Scientist: The target is THO complex subunit 6 (THO6) from Arabidopsis thaliana: MYGDATNWNEDEYRESILKEREIETRTVFRTAWAPPARISNPDAFVVASSDGTLAFHSLNSLVSQSASFGYSKGQDVMVAEPERVVRAHEGPAYDVKFYGEDEDALLLSCGDDGRVRGWKWREFAESDVSLHLKENHLKPLLELINPQHKGPWGALSPMPEINAMSVDPQSGSVFTAAGDSCAYCWDVESGKIKMTFKGHSDYLHTVVSRSSASQILTGSEDGTARIWDCKTGKCVKVIGSQDKKSRLRVSSMALDGSESWLVCGQGKNLALWNLPASECVQTIPIPAHVQDVMFDEKQILTVGAEPLLRRFDLNGALLSQIHCAPCSVFSISLHPAGVVAVGGYGGIVDVISQFGSHLCTFRSSSL

The starting binder is a nanobody, numbered sequentially rather than by an antibody scheme: DVQLVESGGGLVQAGGSLRLSCAASGFTFSSYAMYWGRQAPGKGREWVSGISYSGSSTAYASSVKGRFTISRDNAKNTLYLQMNNLKPEDTALYYCARWLSGTHPFDYWGQGTQVTVSS

What is the site like?

Colleague: The target stretch from H149 to E161 is rich in proline and glycine, with hydrophobic side chains at W153 and L156. Nearby lie Y94, Y203 and acidic residues such as D112 and D202. All structures and outcomes here are computed, with no affinity measurements behind them.

Scientist: The first trial makes S30R/H104Y in the binder's CDR1 and CDR3. What happens?

Colleague: The starting design has no reliable placement on the target, so neither old residue has contacts to assign. The mutant ranks just as poorly and is set aside. Its placement is equally uncertain.

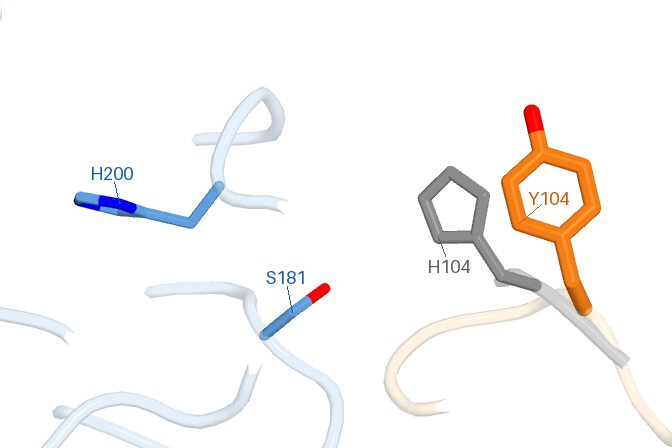
Binder H104Y with target S181 and H200, the old side chain in gray, the new in orange and target residues in blue. Throughout, dashed lines are the polar contacts of just the one model drawn; the text counts only contacts that most of the models share.

Scientist: What about W99F/F106M, which shrinks one CDR3 aromatic and replaces another with a flexible chain?

Colleague: The old contacts are again unknown. The prediction stays equally poor, with no dependable pose, and the starting design is retained.

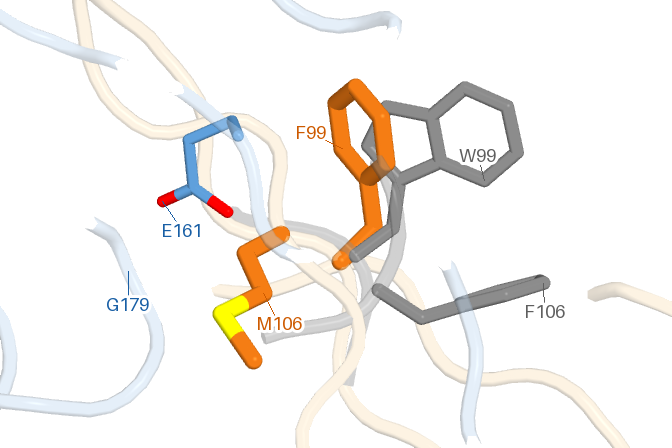
Binder W99F/F106M with target E161 and G179, the old binder overlaid on the new pose.

Scientist: And S54R/H104Y, putting a positive charge in CDR2?

Colleague: Neither old residue has a defined partner. This pair comes out level with the start and is dropped, as the binder still finds no clear position.

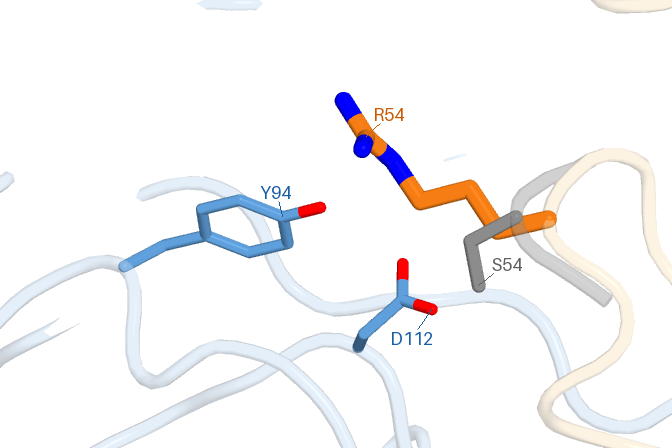
Binder S54R with target Y94 and D112.

Scientist: How does A59Y/H104Y fare, with tyrosines in CDR2 and CDR3?

Colleague: From the same unplaced start, it ranks equally poorly, yet is carried forward as the best design so far. Its pose is also unresolved, so keeping it is no evidence that either tyrosine helps.

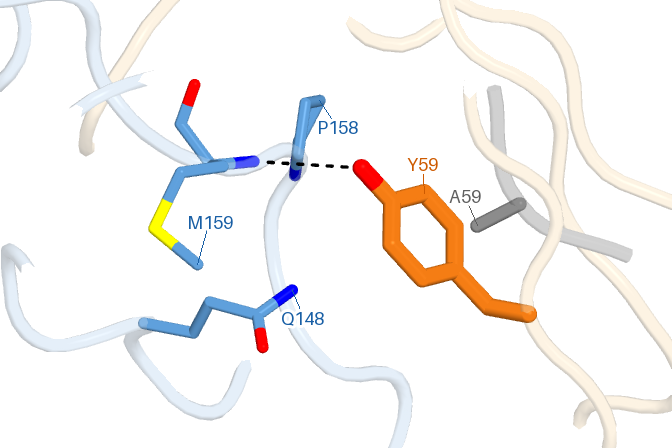
Binder A59Y with target Q148, P158 and M159.

Scientist: On that background, what does S31R/S57R/T103D do?

Colleague: It puts a charge in each CDR, replacing small polar residues whose contacts are unknown. Predicted binding is about unchanged, no trustworthy pose emerges, and the mutations are discarded.

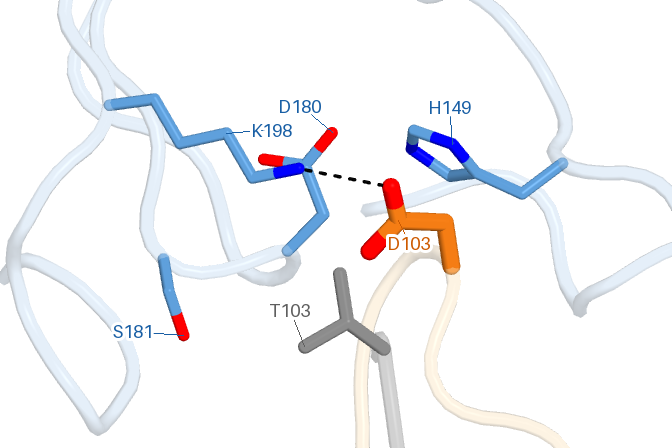
Binder T103D with target H149, D180, S181 and K198.

Scientist: What about S31R/Y59A, adding the CDR1 arginine while restoring alanine in CDR2?

Colleague: Binder S31 and Y59 have no assignable contacts beforehand. The pair is expected to enhance affinity, and the best design so far becomes the start plus S31R/H104Y. There is now a credible pose, in which binder R31 hydrogen-bonds to target Y203 and lies against it, while binder A59 has no consistent partner. The arginine may supply an anchor, or losing the bulky tyrosine may ease the fit, but this trial cannot separate the two.

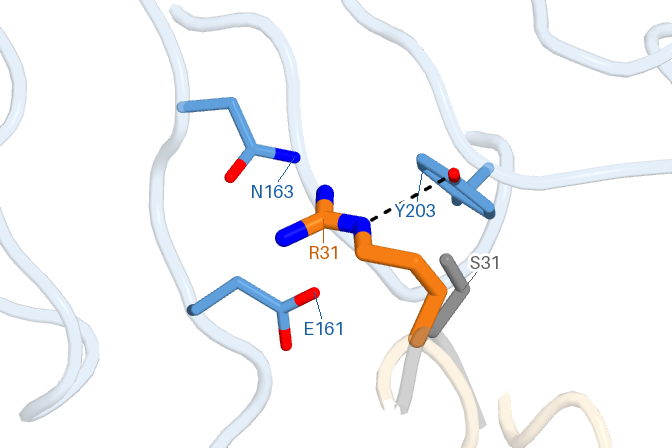
Binder S31R with target E161, N163 and Y203, the old binder overlaid on the new pose.

Scientist: Next is A59Y/Y104E. What do those residues touch, and how does it go?

Colleague: Binder A59 touches nothing steadily, while Y104 rests on target P152. The mutant ranks about the same and is not kept. Its pose becomes uncertain, perhaps because glutamate replaces a ring suited to lying against proline, though the contacts do not explain the unchanged rank.

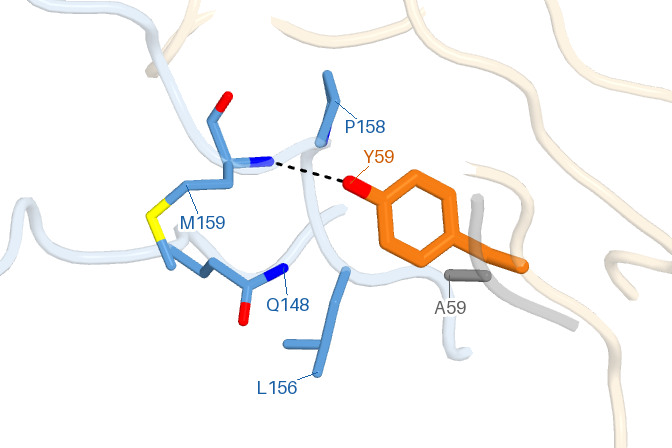
Binder A59Y with target Q148, L156, P158 and M159.

Scientist: And Y35M/S101T, in CDR1 and CDR3?

Colleague: Binder Y35 sits against target P158, and binder S101 against target H149. The prediction hardly moves, so neither mutation is adopted. M35 has no steady contact, whereas T101 reaches target H149, P160 and D180. Binder W99 trades target H149 and K150 for P158, which binder S52 lets go. The gains and losses may roughly cancel.

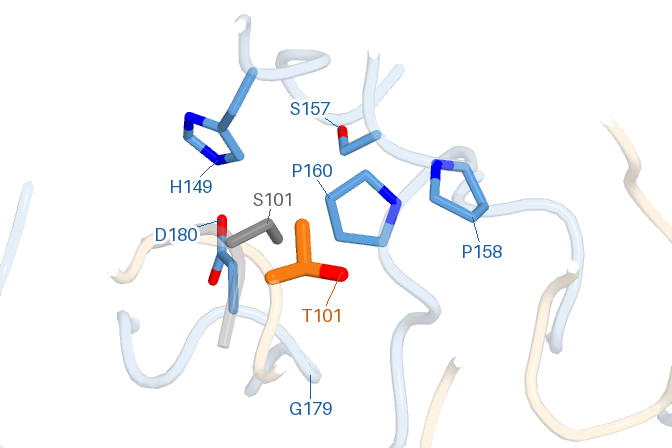
Binder S101T with target H149, S157, P158, P160, G179 and D180.

Scientist: What does A33G do by itself?

Colleague: Binder A33, in CDR1, has no regular contact with the target. The glycine version is predicted to bind worse and loses its defined pose, so alanine stays. Glycine removes a methyl group and frees the backbone, which suggests that alanine helps hold the loop in shape.

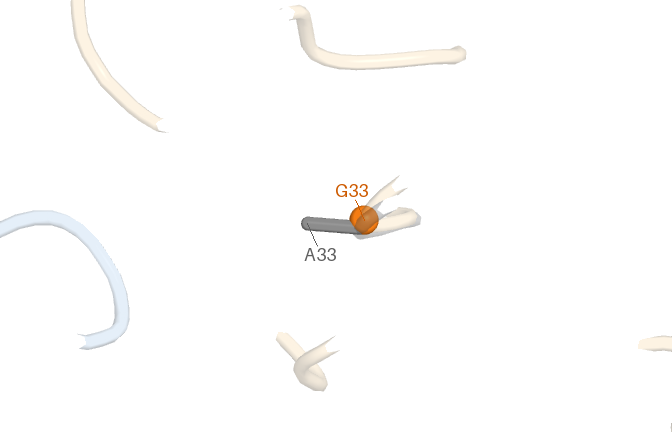
Binder A33G, the old binder overlaid on the new pose, with no target residue near enough to draw.

Scientist: How about A59Y/T103R/P105E?

Colleague: Binder A59 has no steady partner, and in CDR3, T103 and P105 only graze target S181 and P152, respectively. The result is roughly a tie, leaving the best design so far in place. The mutant cannot be placed reliably, so contacts offer no explanation.

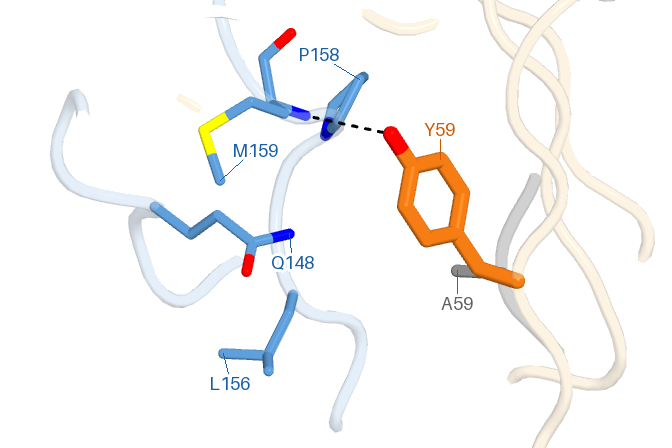
Binder A59Y with target Q148, L156, P158 and M159.

Scientist: What happens with R31S/G50S, restoring serine in CDR1 and adding one in CDR2?

Colleague: Binder R31 has its hydrogen bond and packing with target Y203, while binder G50 has no lasting contact. This design comes out far ahead in the prediction and becomes the best design so far. S31 still touches target Y203, without the hydrogen bond. S50 hydrogen-bonds to the backbone of target L156 and nestles against P158, and binder framework W47 gains contact with L156. A small hydroxyl side chain plausibly secures that exposed backbone without crowding it, although the two mutations are not tested separately.

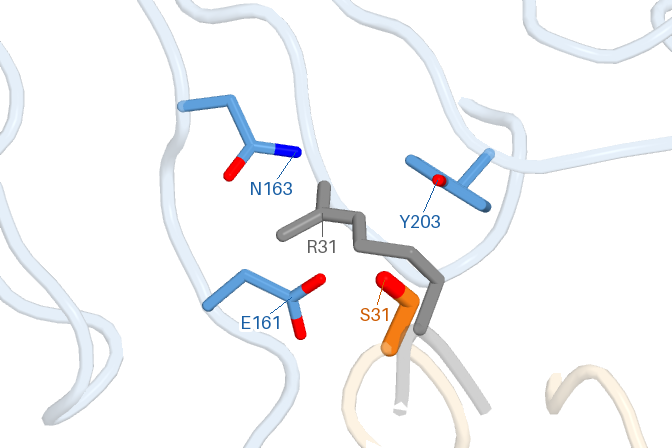
Binder R31S with target E161, N163 and Y203.

Scientist: From there, what does A59Y/S101R do?

Colleague: Binder A59 brushes target L156, and binder S101 lies against target H149. The pair is expected to reduce affinity and is rejected. The pose shifts, with Y59 contacting target Q148 and P158 and hydrogen-bonding to the M159 backbone. R101 forms a salt bridge with target E161, hydrogen-bonds to the G179 backbone and touches Y203. Binder W99 and G102 also gain contacts, but binder Y32 loses its hydrogen bond to target D202 and its packing with D202 and Y203. That loss, or the cost of fitting larger side chains, may outweigh the additions.

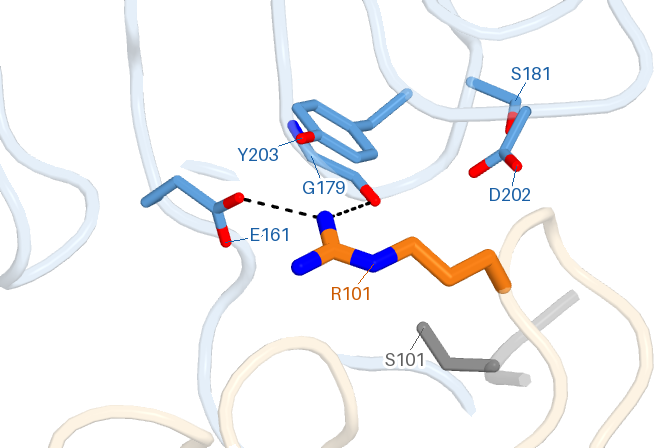
Binder S101R with target E161, G179, S181, D202 and Y203, the old binder overlaid on the new pose.

Scientist: And S50G/S56R, both in CDR2?

Colleague: Binder S50 holds the target's L156 backbone and P158, while binder S56 just reaches target D112. The mutant ranks far worse and is dropped. It has no dependable pose, plausibly because the S50 hydrogen bond is gone, though the arginine could contribute.

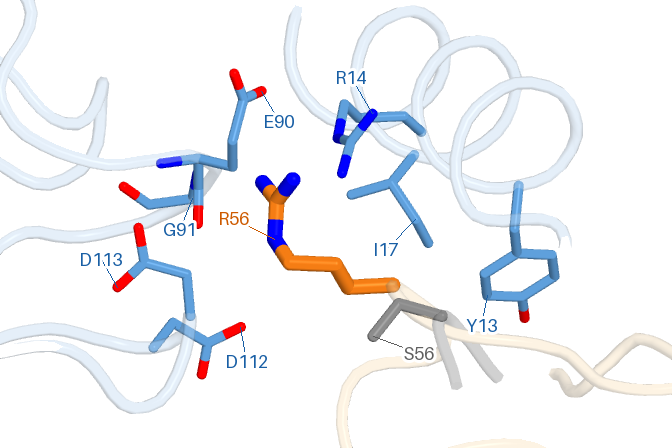
Binder S56R with target residues including R14, E90, D112 and D113.

Scientist: What about S50G/R98K?

Colleague: Binder S50 has those same contacts, and R98 in CDR3 lightly touches target D202. The pair is predicted to destabilize the complex greatly and is not kept. The pose is again unresolved, although lysine preserves the charge. S50G is the likely common cause in these two trials, but neither isolates it.

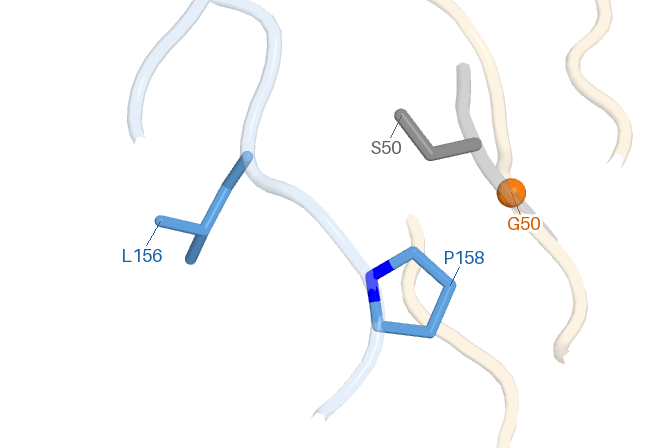
Binder S50G with target L156 and P158.

Scientist: Which design is best overall?

Colleague: It is the start with G50S/H104Y: DVQLVESGGGLVQAGGSLRLSCAASGFTFSSYAMYWGRQAPGKGREWVSSISYSGSSTAYASSVKGRFTISRDNAKNTLYLQMNNLKPEDTALYYCARWLSGTYPFDYWGQGTQVTVSS

It ranks far better than the starting design, though its predicted interface is still weak.

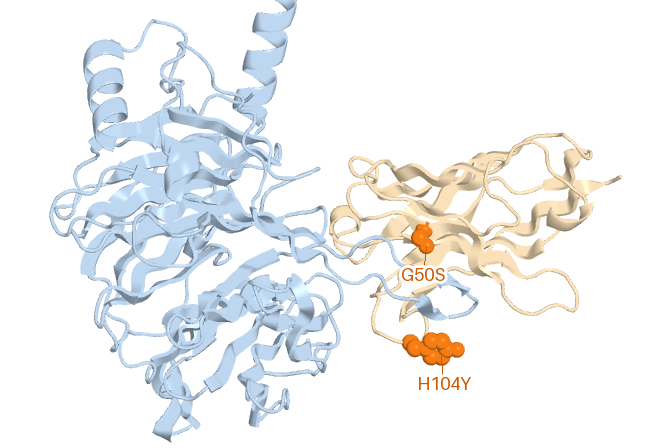
The whole final complex, with the target pale blue, the binder pale orange and the G50S/H104Y side chains as orange spheres.

Scientist: So what does this target want from a binder?

Colleague: The predictions favor small residues and aromatics around the target's P152 to P158 stretch. Serine at binder position 50 bonds to the target's L156 backbone and joins binder A33, Y35 and S52 around target P158. Binder W99, Y104 and F106 cover target P152, though a benefit from Y104 is never isolated. The framework takes part too, with R45 and W109 against target W153, and binder W47 pairing backbones with W153 while lying along G154 to L156.

At the polar patches, the model favors hydroxyl-bearing side chains. Binder Y32 hydrogen-bonds to target D202, binder Y53 to target Y94 and D112, and binder S54 to D112. Binder S31, Y32 and the hydrophobic L100 meet target Y203.

The predictions argue against glycine at binder position 33, probably at 50 as well, and against the bulky A59Y/S101R pair. Despite the site's acidic residues, added arginines bring no consistent predicted gain, and a close fit that preserves existing contacts appears to matter more.